Tuning a minibinder against a Knr4/Smi1-like protein

The target, a Knr4/Smi1-like domain-containing protein from Gammaproteobacteria: MEILEKLEKKYQIMLPKTYKRWFIEGGQKNDSFIGTDIDEPYLNELNDWAKELLEDSGSEYILPENAFVFAMHQGYQFMYFICDGHDDPEVWYYIEDEPMPVVKWKSFSDFIHESV

The starting binder, 66 residues long: SPPPFDEELLEEEDYEFLMRMQEKIDSGEKVTAEDLEQMEELIEKYKENPDLGRKLKRHLRVMERR

The two are predicted to dock like this:
Amino acid sequence: MEILEKLEKKYQIMLPKTYKRWFIEGGQKNDSFIGTDIDEPYLNELNDWAKELLEDSGSEYILPENAFVFAMHQGYQFMYFICDGHDDPEVWYYIEDEPMPVVKWKSFSDFIHESV
Amino acid sequence: SPPPFDEELLEEEDYEFLMRMQEKIDSGEKVTAEDLEQMEELIEKYKENPDLGRKLKRHLRVMERR
């Protein structure tokens, strides 16, 4: 709860309800995420690491100001959503050396279902 | 998942080490001081290749968090 409020204040965003519920229920602690930065203490750094990766990969993509990167696997791929008021947003995916990110899950709920 | 390192740019032993580190991280096995020292040696060894050097330094930061 406290970390989610700190993130919303830091990035001036409103996190999706599906993400907040999942996080509060401990979804990020699932063993399928071993090796993935998806939880404290690094969660508040992932947007910066994603911007660094895009620049290093030579991508022309600019991470939107209202994007929130919620997962990064081993520093070379990350997942994010746009905080535009939808409760259950599409989940975008970027992997090093690709020119652009893509929508990989039609909703955060789909991401949750596929990751269990 | 595909590895971030190009096998053609690395000596076989170095590539195998990097693959073992990726597997170690994904399994939750602890990264040792010896592992970190080996990464520092690889960064120095391949410093003439800036793109590979950036990837090695990024991977070291990932390992240090484990």
């Amino acid at each position: 709860m406290e970390i989610l409020e700190k993130l919303e204040k830091k990035y001036q965003i409103m996190l999706p309800k599906t993400y907040k519920r999942w996080f509060i229920e401990g979804g990020q602690k699932n063993d399928s995420f071993i090796g993935t930065d998806i939880d404290e203490p690094y969660l508040n750094e992932l947007n910066d690491w994603a911007k660094e990766l895009l620049e290093d990969s030579g991508s022309e993509y600019i991470l939107p100001e209202n994007a929130f990167v919620f997962a990064m696997h081993q520093g070379y791929q990350f997942m994010y959503f746009i905080c535009d008021g939808h409760d259950d947003p599409e989940v975008w995916y970027y992997i090093e050396d690709e020119p652009m990110p893509v929508v990989k899950w039609k909703s955060f709920s789909d991401f949750i279902h596929e990751s269990v | 998942s595909p590895p971030p390192f190009d096998e053609e740019l690395l000596e076989e032993e170095d590539y195998e080490f990097l693959m073992r580190m990726q597997e170690k991280i994904d399994s939750g096995e602890k990264v040792t001081a010896e592992d970190l020292e080996q990464m520092e040696e690889l960064i120095e060894k391949y410093k003439e290749n800036p793109d590979l050097g950036r990837k090695l330094k990024r991977h070291l930061r990932v390992m240090e968090r484990r």

The target site includes a protruding stretch from H73 to Q77, the acidic residues D37, E52, D56, E96 and D97, and the aromatic pair Y42 and W49. The binder meets it with an N-terminal loop, helix 1 and a strongly basic helix 3. Every structure and binding effect here comes from computation, with nothing measured. Each round mutates the running best, beginning with the starting binder.

1. We look first at D26E, K55H and R65K together. Predicted call: greatly reduced binding. In the starting binder, D26 on helix 1 hydrogen-bonds to target H73 and Q74, while K55 and R65 on helix 3 form salt bridges with target D97 and D37. The substitutions look mild, but each alters reach, and histidine is mostly uncharged. The variant has no reliable docking position, and the three effects cannot be separated.

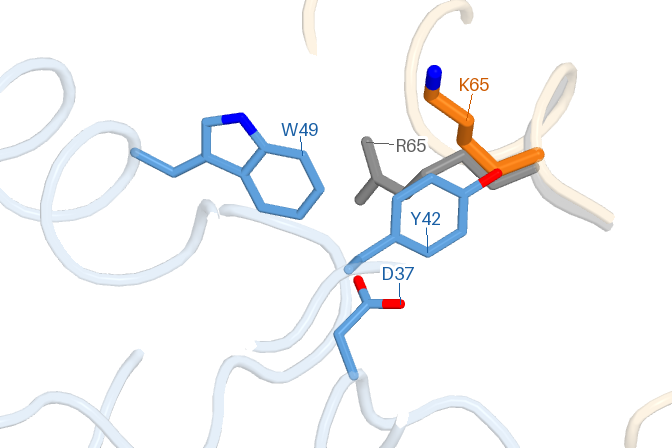
R65K overlaid on the earlier design's pose near target D37, Y42 and W49, with the old side chain gray, the new one orange and target residues blue. Throughout, dashed lines are the polar contacts of just the one model drawn; the text follows the consensus of the predictions, so the two can differ.

2. For the binder in complex with the target, V62K is predicted to be strongly affinity-reducing. The small valine on helix 3 rests against target Q74. With lysine there, no convincing complex emerges, perhaps because a long, charged chain fits poorly in a spot suited to compact, nonpolar contact.

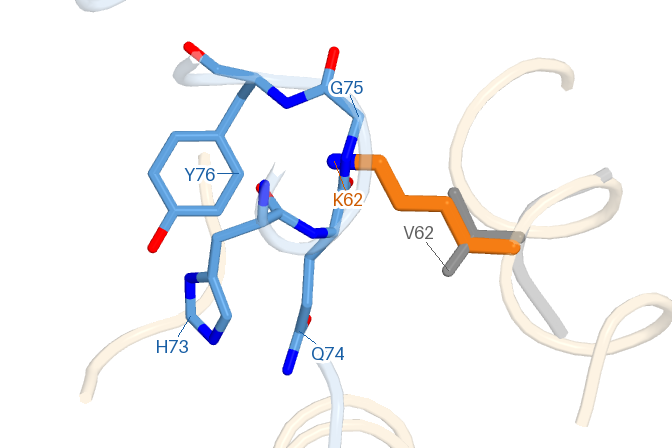
V62K overlaid on the earlier design's pose, beside target H73, Q74, G75 and Y76.

3. I25V, V62K and R65H vs. the running best: a large predicted binding advantage to the running best. Binder I25 on helix 1 lies against target G35 and Q74, and R65 reaches target D37, Y42 and W49. Both become shorter, and the binder's placement is again uncertain. V62K does similar damage alone, so we learn little about the other two.

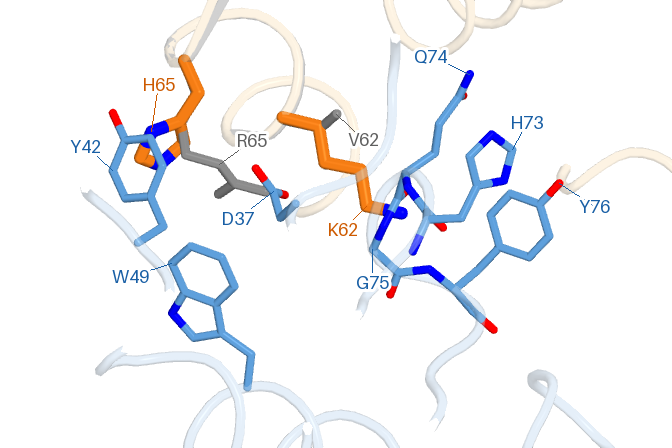
R65H and V62K overlaid on the earlier design's pose, with target D37, Y42, W49 and H73 through Y76.

4. Next we look at R61I, which is predicted to reduce binding. This helix 3 arginine forms a salt bridge with target E52, something isoleucine cannot do. The variant's pose is too uncertain to read, but losing a positive charge beside an acidic helix is a plausible cause.

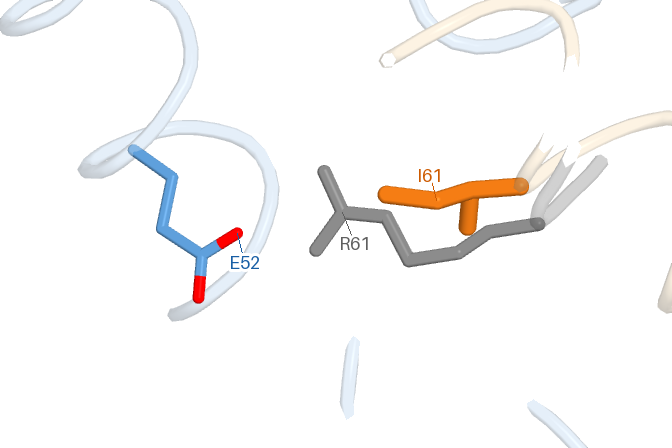
R61I near target E52.

5. In the modelled complex, E40R is an affinity-enhancing change. Binder position 40 is on helix 2, and neither side chain keeps steady contact with the target, so contacts don't explain the gain. Reversing the charge might suit the acidic target from a distance, or help the binder's own fold. E40R joins the running best.

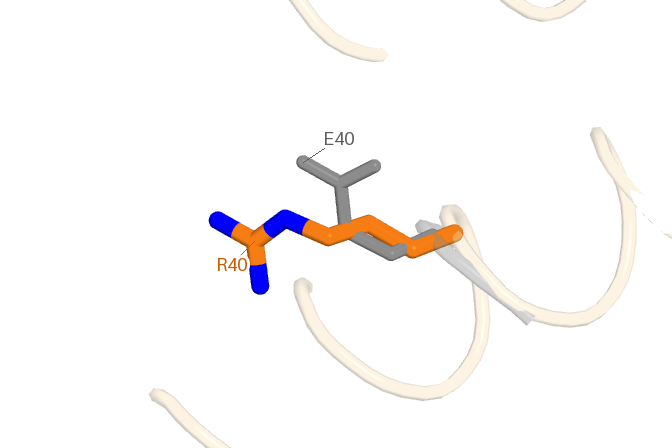
E40R, with no target residue close enough to draw.

6. H59Y vs. the running best: the predicted advantage goes to the running best, by a wide margin. The helix 3 histidine only grazes target Q74. Tyrosine offers a larger ring and a hydroxyl with more reach, but this variant settles into no dependable pose, leaving the cause unclear.

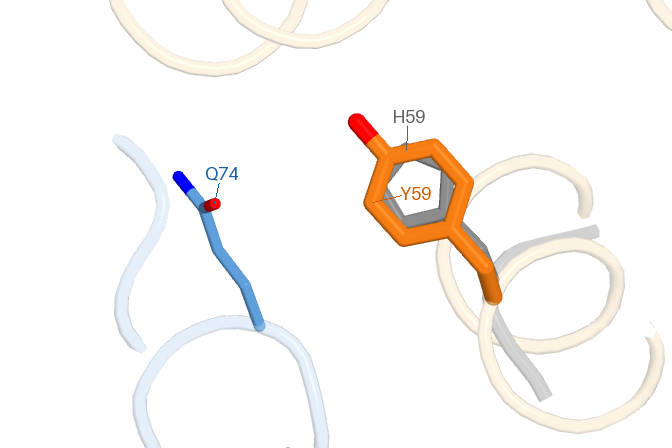
H59Y beside target Q74.

7. Now we try Q22Y, R58M and R65L. Predicted call: reduced binding. On helix 1, binder Y22 keeps the backbone hydrogen bond to target Q74 and adds contact with target Y76. On helix 3, M58 touches target E52 and G75 but gives up arginine's salt bridge to E96 and hydrogen bond to the G75 backbone. Binder L65 still leans on target Y42 and W49, without the salt bridge to D37. The added nonpolar contact may not repay the lost charge pairing, though no mutation is isolated.

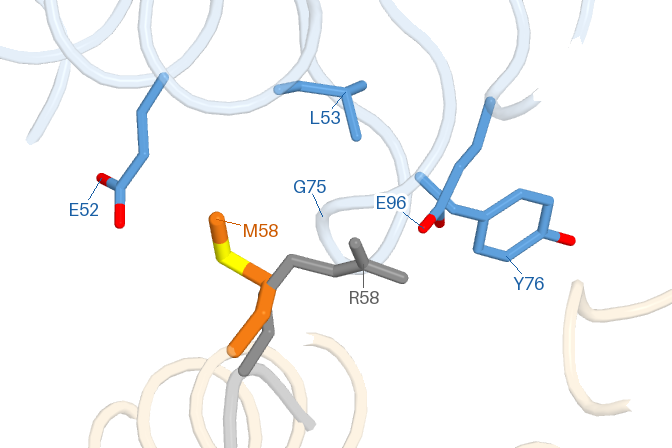
R58M among target E52, L53, G75, Y76 and E96.

8. The D26L, S27N and R61A variant is computed to lower affinity sharply. Leucine cannot make binder D26's hydrogen bonds to target H73 and Q74, and alanine cannot replace R61's salt bridge to target E52. Binder S27 only brushes target I34 to begin with. No trustworthy pose results; the two lost polar side chains are the likeliest suspects.

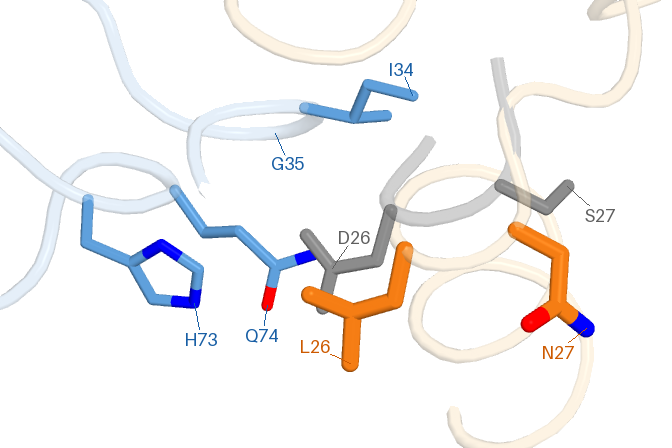
D26L and S27N near target I34, G35, H73 and Q74.

9. P4M, M39I and H59Y vs. the running best: predicted advantage to the variant. In the N-terminal loop, binder M4 sits against target Y76 as proline did, while position 39 on helix 2 stays off the interface. Binder Y59 now hydrogen-bonds to target Q74, as does the Q22 side chain. Binder R58 gains a salt bridge to target D56, though I25 loses touch with target G35. H59Y fares badly alone in round 6, so its effect seems to depend on its company, and no single mutation can take the credit. All three carry forward.

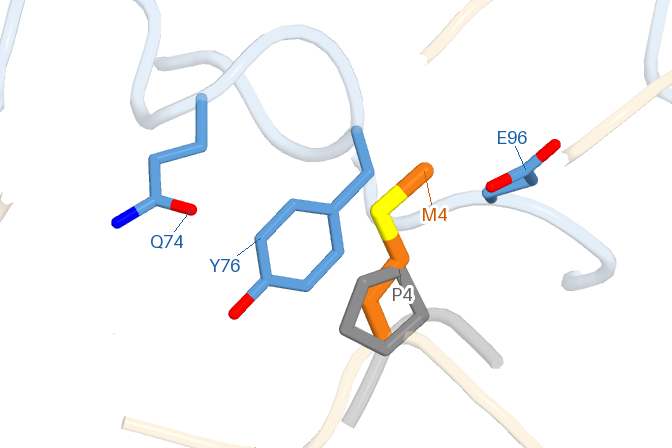
P4M with target Q74, Y76 and E96.

10. We turn to M4V, S27Y and R65I, and the prediction is much weaker binding. In the running best, binder M4 contacts target Y76, S27 skims target I34, and R65 lies against target W49. The variant puts shorter, branched side chains at 4 and 65 and a bulky ring at 27. It cannot be placed with confidence, so the contacts don't identify a culprit.

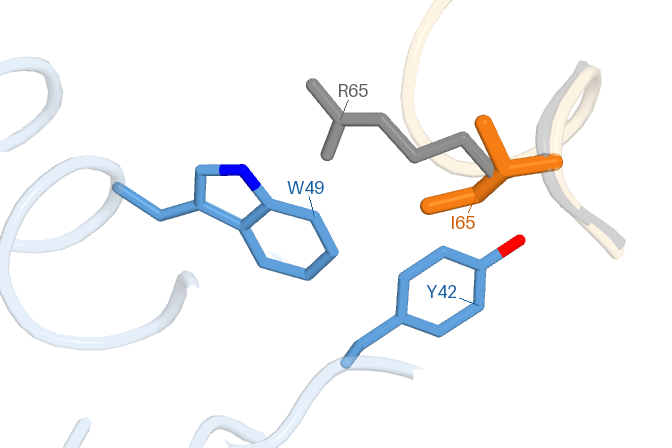
R65I overlaid on the earlier design's pose, near target Y42 and W49.

11. For the complex, K55I is predicted to be a strongly affinity-reducing change. The helix 3 lysine runs alongside target E96 and pairs with D97. Isoleucine offers this acidic loop no charge, and a well-defined pose disappears. Position 55 probably needs a cation, which would also fit K55H in round 1.

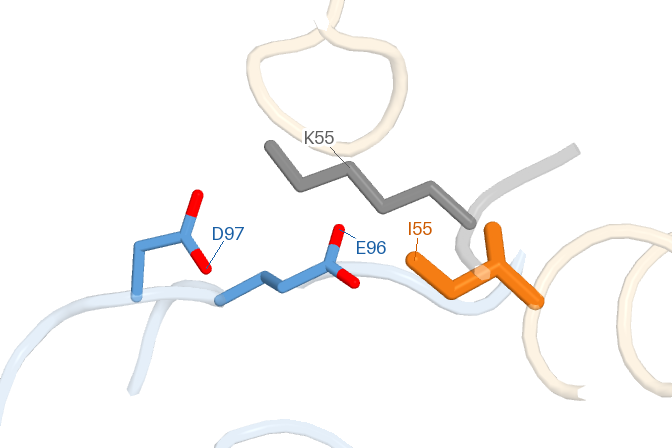
K55I beside target E96 and D97.

12. M4I, R58N and Y59I vs. the running best: the running best is far ahead in predicted binding. Binder I4 preserves the contact with target Y76. Binder N58 hydrogen-bonds to the backbone of target Q74 and G75 but loses arginine's salt bridges to D56 and E96, and I59 loses the hydrogen bond to Q74. New contacts further along helix 3, with target W49 and E45, apparently fail to compensate. As in round 7, a neutral residue at 58 accompanies a loss without being proven its cause.

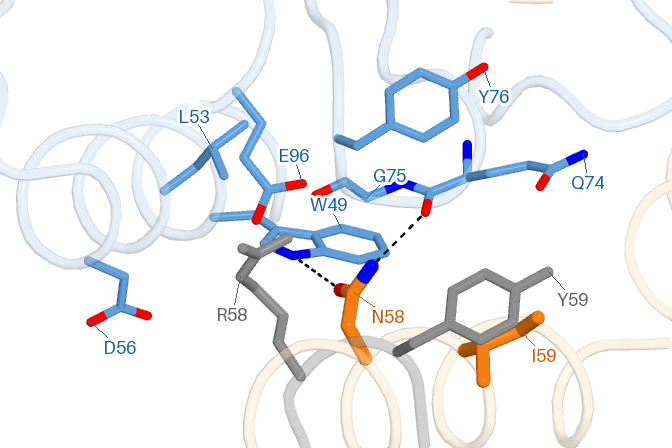
R58N and Y59I with target W49, L53, D56, Q74, G75, Y76 and E96.

13. We look at R61K. Predicted call: essentially no change in binding. Binder R61 is by now paired with target D56, and lysine keeps that salt bridge. Nearby, binder R58 trades target E96 for E52, and V62 slips off target Q74. Set beside R61I, this suggests that charge matters more here than arginine's particular shape. The running best keeps R61.

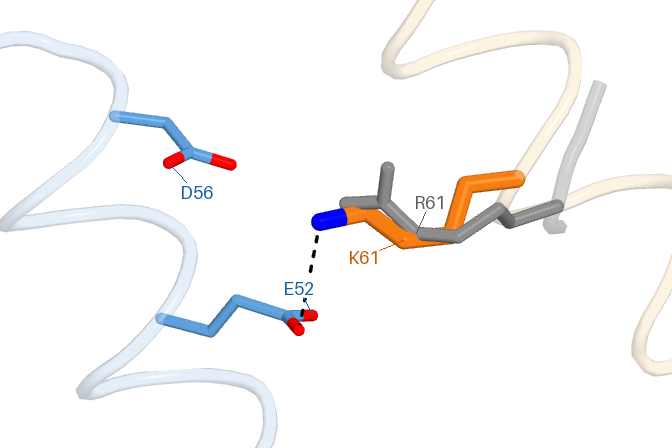
R61K near target E52 and D56.

14. With the target bound, L42I is modelled as an affinity-enhancing change. Neither side chain at this helix 2 position makes lasting contact with the target. Elsewhere, binder K55 gains a salt bridge to target E96, and Y59 settles against target Q74. A small repacking within the binder may position helix 3 better. L42I is kept.

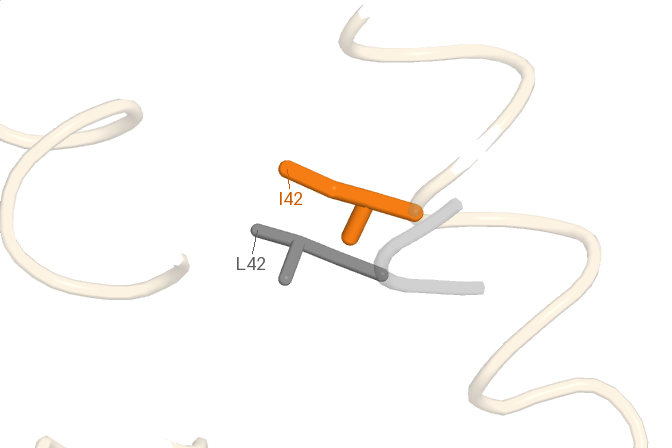
L42I, with no target residue near enough to show.

15. Q22K vs. the running best: predicted binding heavily favors the running best. Binder K22 retains the backbone hydrogen bond and close contact with target Q74, but not glutamine's side-chain hydrogen bond. Binder S1 also loses its hydrogen bonds to target H73 and Q77, and K55 its salt bridge to target E96. Glutamine can both donate and accept, which may suit this polar spot better than a cation does.

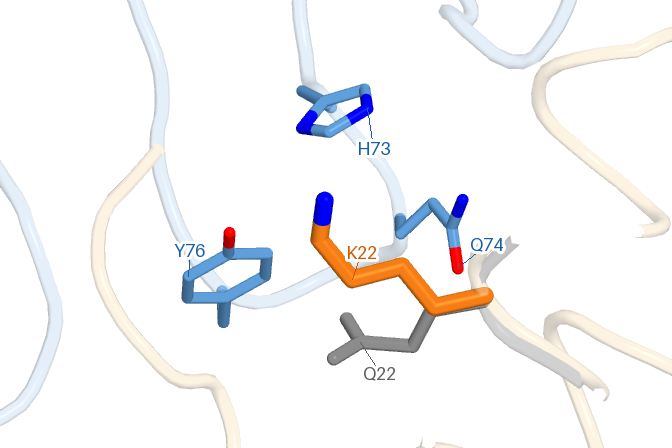
Q22K beside target H73, Q74 and Y76.

16. We look at D26K, R65L and R66K together, and predicted binding drops steeply. Binder K26 only skims target I34, H73 and Q74, without aspartate's hydrogen bonds. Binder L65 keeps contact with target Y42 and W49 and adds a backbone hydrogen bond to Y42. At the binder's C-terminus, K66 holds the salt bridge to target D37 but lets go of G35. Binder Y59 also loses target Q74, and K55 its salt bridge to target E96. Disrupted hydrogen bonding around Q74 is a likely contributor, though the mutations are not separated.

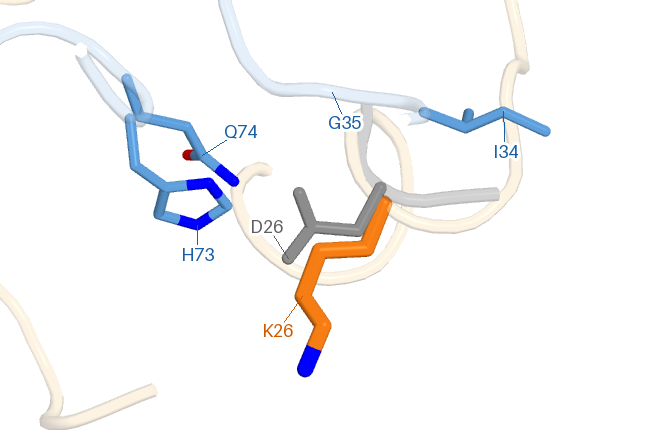
D26K near target I34, G35, H73 and Q74.

The overall best comes from round 14 and carries P4M, M39I, E40R, L42I and H59Y. It has a confidently modelled interface and is predicted to bind far better than the start.

Its sequence: SPPMFDEELLEEEDYEFLMRMQEKIDSGEKVTAEDLEQIREIIEKYKENPDLGRKLKRYLRVMERR

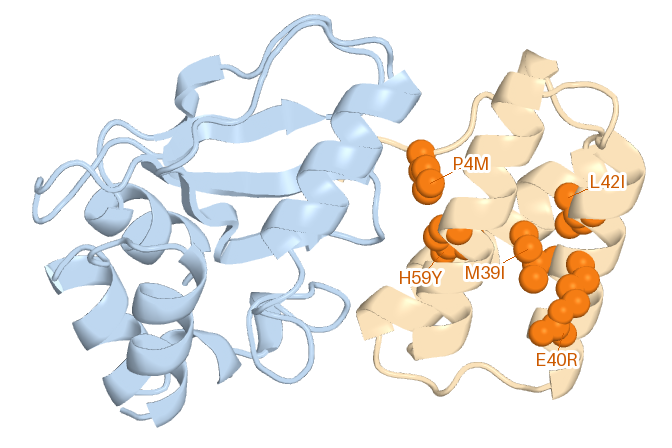
The whole final complex, with the target pale blue, the binder pale orange and side chains that differ from the start as orange spheres.

So what does this target want? The predictions favor a binder that surrounds target Q74, with hydrogen bonds from binder Q22, D26 and Y59 and nonpolar contact from I25 and V62. The tyrosine at 59 is favored only in combination with other mutations. In the binder's N-terminal loop, S1 hydrogen-bonds to target H73 and Q77, while P2 and M4 engage target Y76 and P2 also covers I95.

They also favor long, positive side chains on helix 3: binder K55 for target E96 and D97, R58 for D56 and E96, and arginine or lysine at 61 for E52 or D56. Binder R65 covers target Y42 and W49, and R66 holds target G35 and D37, although the evidence for 26, 58, 65 and 66 comes only from combined mutations.

The predictions argue against isoleucine in place of the charges at 55 and 61, and against lysine at 22 or 62: positive charge seems to belong opposite the target's acids rather than beside Q74. Helix 2 deserves attention too, since E40R and L42I each improve predicted binding without steadily touching the target.